Editing a minibinder against a C40 family peptidase

Our target is a C40 family peptidase from Bacillaceae.

Target sequence: MKVSNTAVSSQTPATNSSKLDALIAEAKKYIGVPYKWGGSTPAAFDCSGYLNYVYNNVGISIPRTVSTIWDATKPVSTPKVGDIVFFNTSSGPSHAGIYLGDNQFIHSGSSTGVTISDMSLSYWKTRYLGVRTAL

Starting binder sequence: SRKRRILRQLRRVRRAARGFPREILRDVDFAIDAAESVEEIPPQQAKLILQILGDIGEMLARAHGYSPRQKRLLRREIAIAKRNVRRLLRELQ

Computed backbone of the complex, before any changes:
């Protein structure tokens, strides 16, 4: 009797799928890196420094601050994995992360460092500004 | 309990936050509610409390017109709260 129940993976466009997979893999590499205001490297990140570094390493240039990333990205109506979710934690677009699906996002949090958080929790939900794409 | 210790320290943060802008008090109350609303604080609530405390710290850094002593007291209480929550989070993982 042969082992035969291997599902053939669905065919996805190679460029979008492989760039998206690379983005998510790059983002997860830095889980545990501490938060530091102004941080832009794996020694320590602030929220937009983390995004800037991760996107740049997969060949996608985005600006350095949350507000300039917001201005440089395009709005979408429904978050997809790899999109940027934005929050008003102080004044206007002031925090952001990469959407992972299932209400999860990965970000450099202001006291957690790089971690995966749940945007369905009321603190995030009440501060949510929307989702935008840099892809 | 760890929940009771964390709540006690968050209430100290709230007392130290008196007289600061309402956004700071609102966010302290969010942190208290995050801890109070559960029997045991799970990792996602602990991460949320840390995030809120960090965001309060950033608002405090920008707050003008408050005495250095008021600001130092609130910073100290926030730092203690963060250490307690970080210890809990390490124990949960």
């Amino acid at each position: 009797m042969k082992v035969s129940n291997t599902a053939v993976s669905s065919q996805t466009p190679a460029t979008n799928s492989s760039k998206l997979d690379a983005l998510i893999a790059e983002a997860k590499k830095y889980i545990g890196v501490p938060y530091k205001w102004g941080g832009s490297t794996p020694a320590a990140f602030d929220c937009s420094g983390y995004l800037n570094y991760v996107y740049n390493n997969v060949g996608i240039s985005i600006p350095r601050t949350v507000s300039t990333i917001w201005d440089a990205t395009k709005p979408v109506s429904t978050p997809k994995v790899g999109d940027i979710v934005f929050f008003n934690t102080s004044s206007g677009p002031s925090h952001a992360g990469i959407y992972l699906g299932d209400n999860q996002f990965i970000h450099s949090g202001s006291s957690t460092g790089v971690t995966i958080s749940d945007m369905s929790l009321s603190y995030w939900k009440t501060r949510y500004l929307g989702v935008r794409t840099a892809l | 309990s760890r929940k009771r210790r964390i709540l006690r320290q968050l209430r100290r943060v709230r007392r130290a936050a008196r007289g600061f802008p309402r956004e700071i008090l609102r966010d302290v109350d969010f942190a208290i509610d995050a801890a109070e609303s559960v029997e045991e604080i799970p990792p996602q609530q602990a991460k949320l409390i840390l995030q809120i405390l960090g965001d309060i710290g950033e608002m405090l850094a920008r707050a003008h017109g408050y005495s250095p002593r008021q600001k130092r007291l609130l910073r100290r209480e926030i730092a203690i709260a963060k250490r307690n929550v970080r210890r809990l989070l390490r124990e949960l993982q």

Every structure and binding effect we discuss is inferred by computation, and none is an experimental observation.

We begin with two binder edits, S37K and A63L. With the starting design as the baseline, they raise predicted affinity. Position 37 sits in the second helix and 63 in a loop, and neither holds a steady target contact before or after, so the contacts don't explain the gain. We keep both, and this becomes the parent, the best design so far, on which we build.

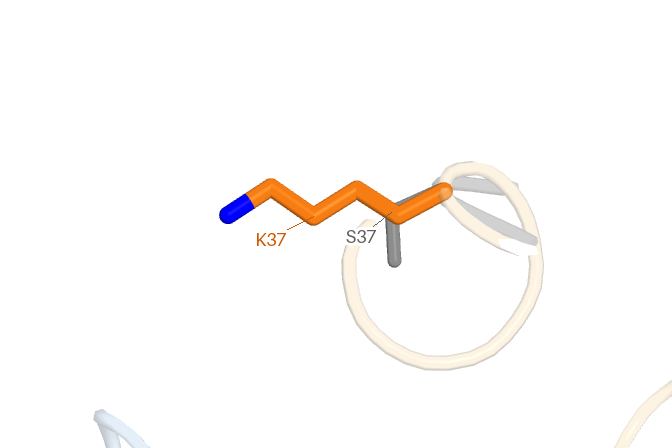
S37K has no target residue near enough to draw; in these close-ups, old side chains are gray, new ones orange and target residues blue. Each close-up shows one of several predicted models, with close polar atoms joined by dashes; the discussion ignores those that don't recur across predictions.

Next come K47E and Q51M, and the predicted call is far worse. Both sit in the third helix. K47 hydrogen-bonds to the target's T115 and I116 backbone, while Q51 bonds to its S110 and rests against G109 and W124. Glutamate reverses a charge and methionine gives up a polar amide. The variant cannot be placed reliably on the target, and we keep the parent.

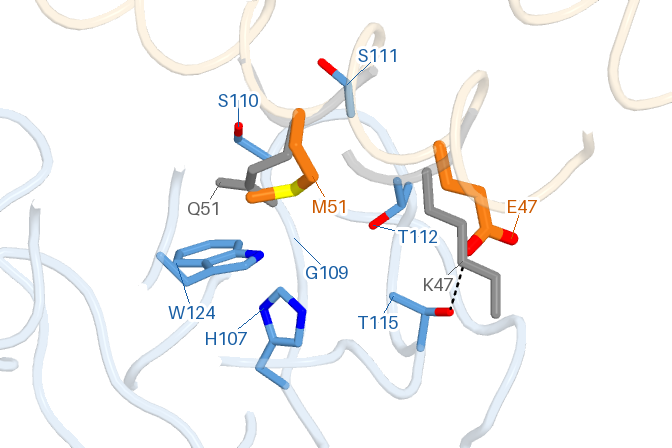
Q51M and K47E, with target residues H107, G109, S110, S111, T112, T115 and W124.

Now take E23Q with M59K. According to the prediction, this variant binds better than the parent. Position 23, in the second helix, makes no lasting contact either way. In the third, M59 only grazes the target's T89, whereas lysine bonds to that backbone and lies against S90. A long hydrogen-bond donor plausibly suits this polar loop, though we can't separate the edits. Both go forward.

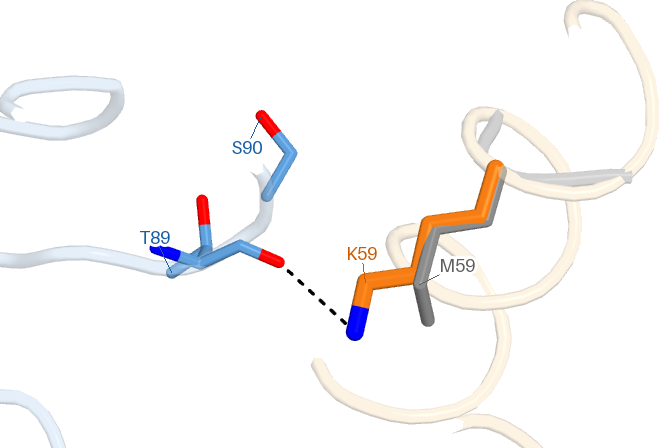
M59K, with target residues T89 and S90.

Q23D with D55G is predicted to be unfavorable for binding. Position 23 still has no steady partner. D55, in the third helix, bonds to the target's S110 and Y123, and glycine has no side chain to do that. Binder residues L50 and Q51 also lose bonds to the target's S111 and S110, although E58 gains one to S110. This suggests the aspartate organizes a local network. The parent stays.

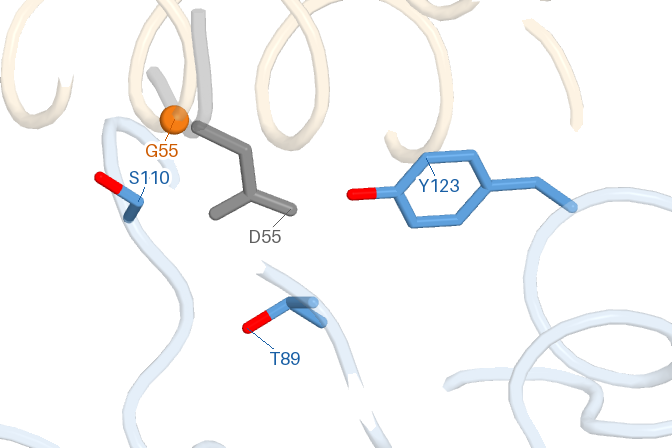
D55G, with target residues T89, S110 and Y123.

Against the parent, D27Q and Q44T lower predicted affinity. In the second helix, D27 trades its salt bridge with the target's R127 for a hydrogen bond to Y123. In the third, Q44 reaches the backbone of the target's I116 and D118, but the shorter threonine merely brushes L121. The binder's L48 also loses its hold on L121. Any of these losses could matter, and we drop both edits.

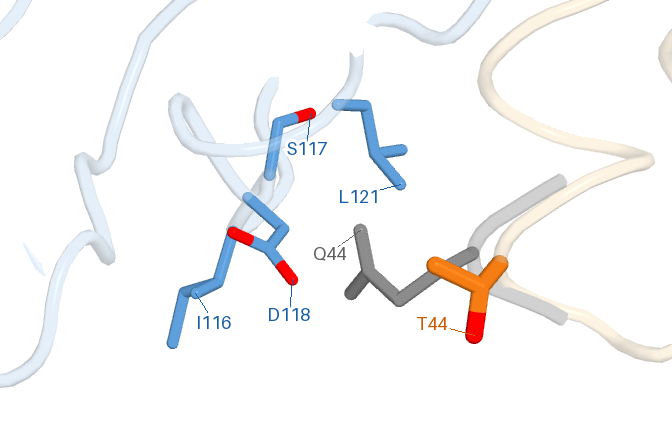
Q44T, with target residues I116, S117, D118 and L121.

For Q44S with K82L, the predicted call is no real difference. Serine also gives up the backbone bonds at 44, and leucine, in the fourth helix, loses the bond from K82 to the target's S111. So those bonds look dispensable, which casts some suspicion on the lost salt bridge in the previous step. We stay with the parent.

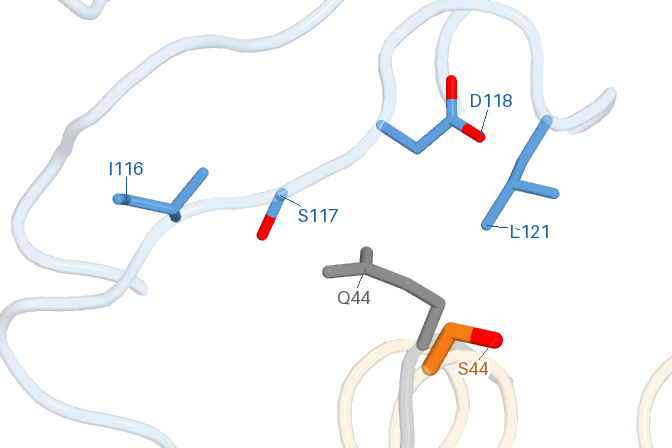
Q44S, with target residues I116, S117, D118 and L121.

The variant carrying D55E and R62H is predicted to bind worse than the parent. Glutamate keeps the charge and still leans on the target's T89, yet the bonds to S110 and Y123 vanish, and the neighbors rearrange as they did with glycine. Apparently, exact reach matters here. Farther along the third helix, histidine loses R62's faint contact with the target's W37. Neither edit is kept.

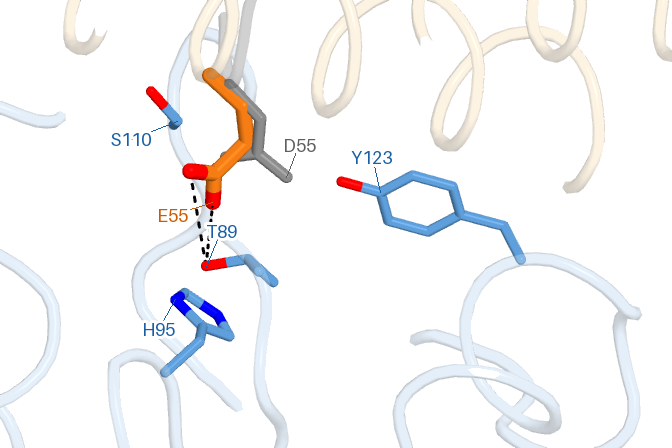
D55E, with target residues T89, H95, S110 and Y123.

Q23I with K82E is roughly neutral for predicted binding. Isoleucine just skims the target's T89 and S90. Glutamate bonds to its S111 as lysine does, although the binder's L50 loses its backbone bond there. A serine hydroxyl can donate or accept, which may be why either charge fits. The parent is unchanged.

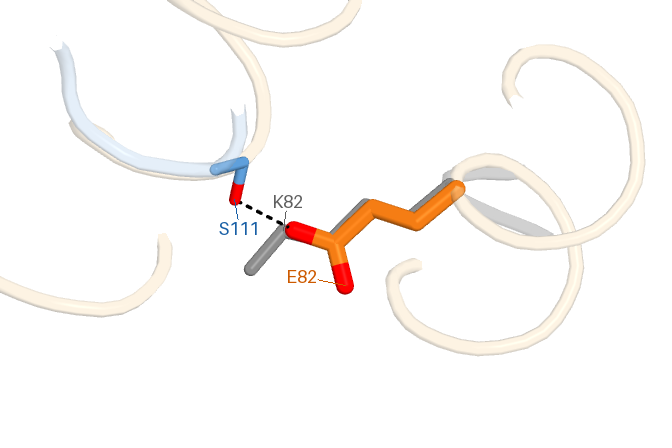
K82E, with target residue S111.

Relative to the parent, R2E and Q45H raise predicted affinity. Position 2, in the first helix, has no steady target contact as either residue. Position 45, in the third, only grazes the target's L121 before and after. The contacts offer no explanation, but both edits enter the parent.

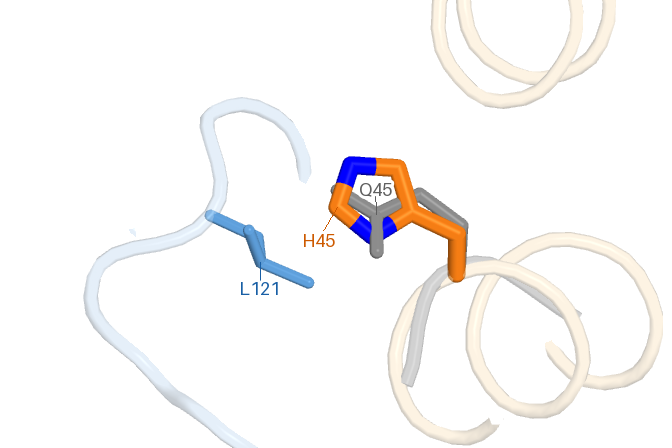
Q45H, with target residue L121.

Now we swap two charges with D55K and K59E, and the predicted call is worse. Lysine at 55 rests on the target's T89 but makes none of the aspartate's bonds to S110 and Y123, and the neighboring bonds shift as before. Glutamate at 59 cannot donate to a backbone carbonyl, and the bond to T89 goes. We discard the pair.

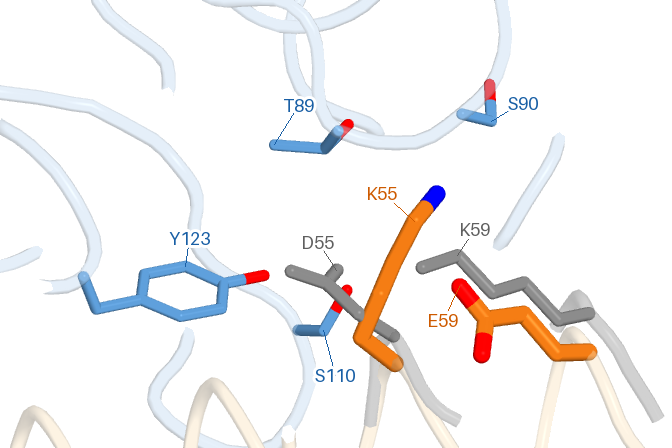
D55K and K59E, with target residues T89, S90, S110 and Y123.

With L50Q and K82L, the prediction is much weaker binding than the parent's, and no dependable bound arrangement emerges. In the parent's third helix, L50 sits against the target's S111 and T112 and bonds to S111 through its backbone. K82L was tolerated alongside Q44S, so suspicion falls on the glutamine, or on disturbing two partners of S111 together. The parent stands.

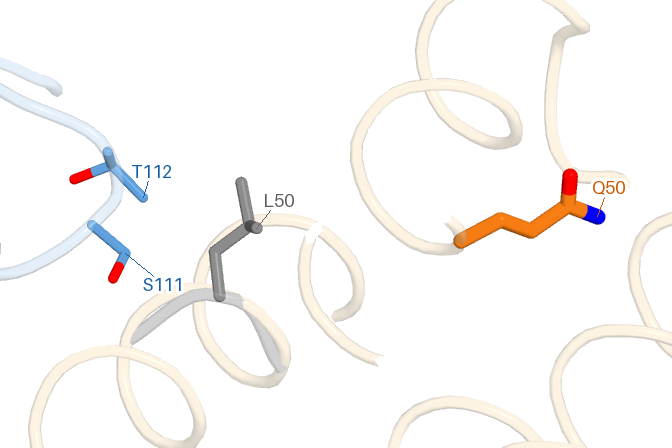
L50Q laid onto the earlier design's pose, with target residues S111 and T112.

E58P with K59Y is strongly unfavorable for predicted binding. E58 loses its bond to the target's Y35, position 59 lets go of T89 and S90, and the binder's distant F30 slips off the target's R127. Proline lacks the backbone hydrogen a helix needs, so it may distort the third helix, though the bulky tyrosine could contribute. We keep neither.

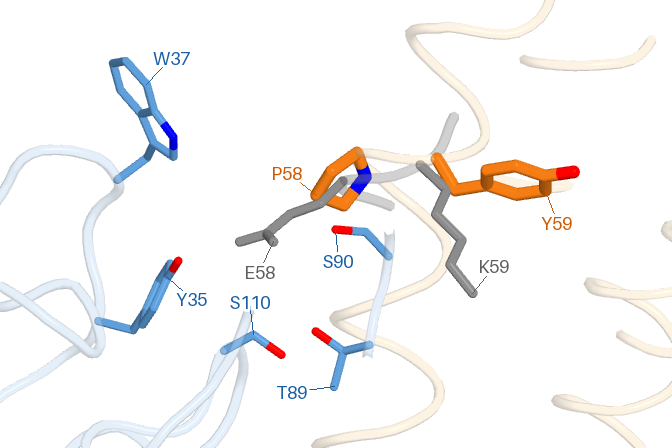
E58P and K59Y, with target residues Y35, W37, T89, S90 and S110.

Compared with the parent, Q44M and L48W sharply lower predicted affinity, leaving the binder's placement uncertain. In the parent's third helix, L48 nestles among the target's L121, Y123 and W124. Tryptophan is also hydrophobic, but perhaps too large for that patch. Methionine cannot make Q44's side-chain bonds, though we have seen those lost at little cost. Both edits are dropped.

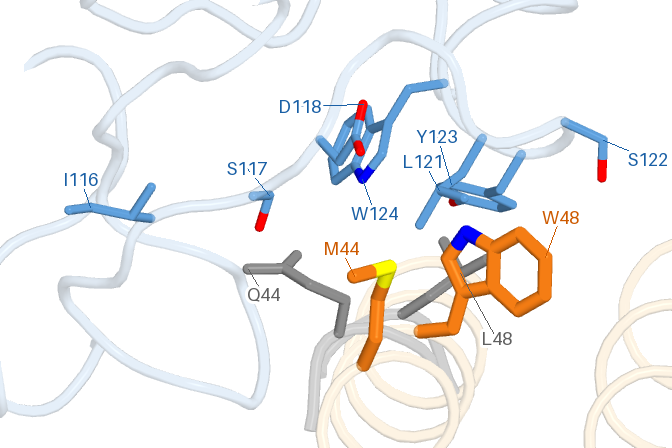
L48W and Q44M, with target residues I116, S117, D118, L121, S122, Y123 and W124.

For Q51Y with G54T, the predicted call is far worse. Tyrosine lies against the target's G109, Y123 and W124 but loses all of glutamine's bonds to S110. One turn along, threonine puts a side chain against the target's S111, replacing glycine's backbone bond. Binder residues F30, K47 and L50 lose contacts too, suggesting the extra bulk displaces the helix. We return to the parent.

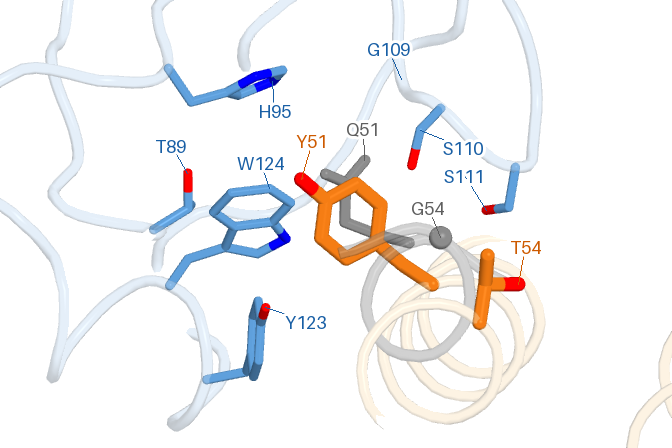
Q51Y and G54T, with target residues T89, H95, G109, S110, S111, Y123 and W124.

The K47H and R62M variant is predicted to bind worse than the parent. Histidine still meets the target's T112 but lacks lysine's bonds to T115 and I116, perhaps because it is shorter. Position 62 has no steady contact before or after, yet we can't rule it out. Neither edit goes forward.

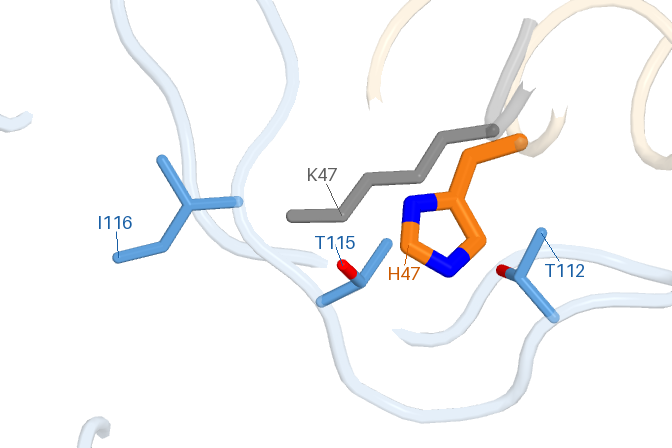
K47H, with target residues T112, T115 and I116.

L48W with E58W is predicted to be very unfavorable for binding, and no trustworthy complex results. One tryptophan replaces the leucine in the hydrophobic patch, and the other removes the carboxylate that bonds to the target's Y35. Both variants containing L48W fare this way, which supports crowding without isolating it. The parent remains.

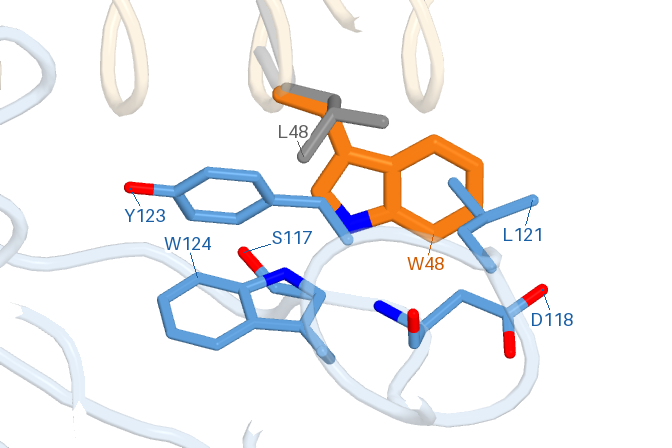
L48W laid onto the earlier design's pose, with target residues S117, D118, L121, Y123 and W124.

Taking the parent as the baseline, R62A and K82F lower predicted affinity. Phenylalanine presses against the target's S111 without bonding, and the binder's R86 loses its bond to that backbone, so the ring may intrude. Position 62 again has no steady contact, although every variant replacing its arginine has ranked lower. We keep the parent.

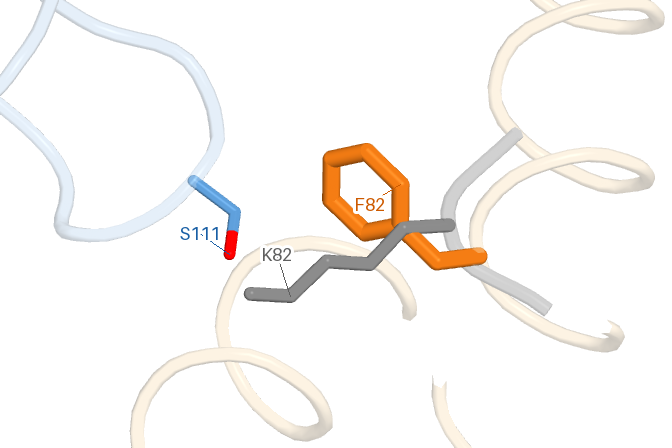
K82F, with target residue S111.

For K47R with L50E, the predicted call is about the same. Arginine lies along the target's T115 without lysine's bonds. Glutamate stays against its S111 and T112 and bonds to S111. The binder's R86 gains a bond to that serine, while G54 and K82 lose theirs. Gains may offset losses, and position 50 evidently need not be hydrophobic. The parent stays.

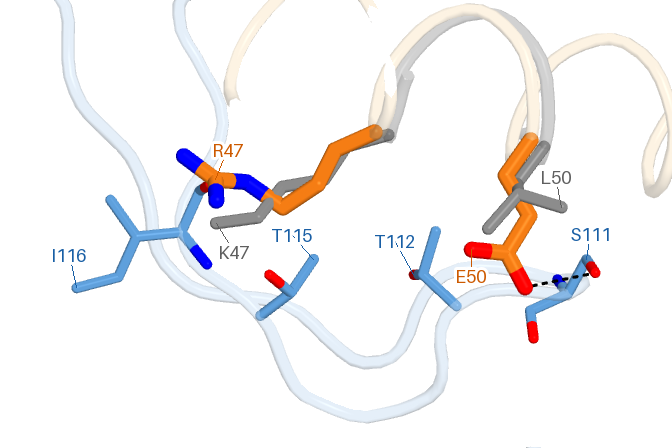
K47R and L50E, with target residues S111, T112, T115 and I116.

The best design overall therefore carries R2E, E23Q, S37K, Q45H, M59K and A63L. It is predicted to bind far better than the start, with a confidently modelled interface.

Final binder sequence: SEKRRILRQLRRVRRAARGFPRQILRDVDFAIDAAEKVEEIPPQHAKLILQILGDIGEKLARLHGYSPRQKRLLRREIAIAKRNVRRLLRELQ

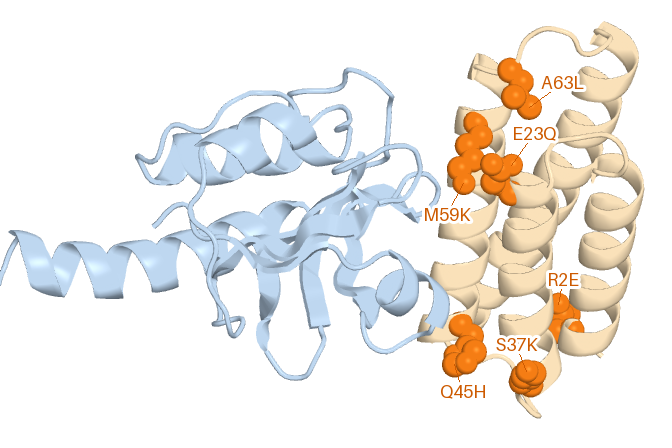
The whole final complex, with the target pale blue, the binder pale orange and side chains that differ from the start as orange spheres.

So what does this target want? Remembering that every edit came paired, the predictions favor a third helix that fits closely against the target's S110 and S111. On the binder, that means glutamine at 51 and a short aspartate at 55 for hydrogen bonds, with glycine at 54 leaving room. They favor moderately sized hydrophobic residues, L48, I52 and F30, around the target's Y123. At the edges, they favor D27 opposite the target's R127, E58 toward Y35, a long, positive side chain at 47 near T115, and lysine at 59 reaching T89.

Binder positions 44, 50 and 82 tolerate some replacements, depending on the accompanying edit, and R62 seems worth keeping for reasons the contacts don't reveal. The predictions argue against large aromatics at 48 or 51, proline in the third helix, and each replacement tried for D55. The improvements all leave the central contacts in place and change the binder's periphery.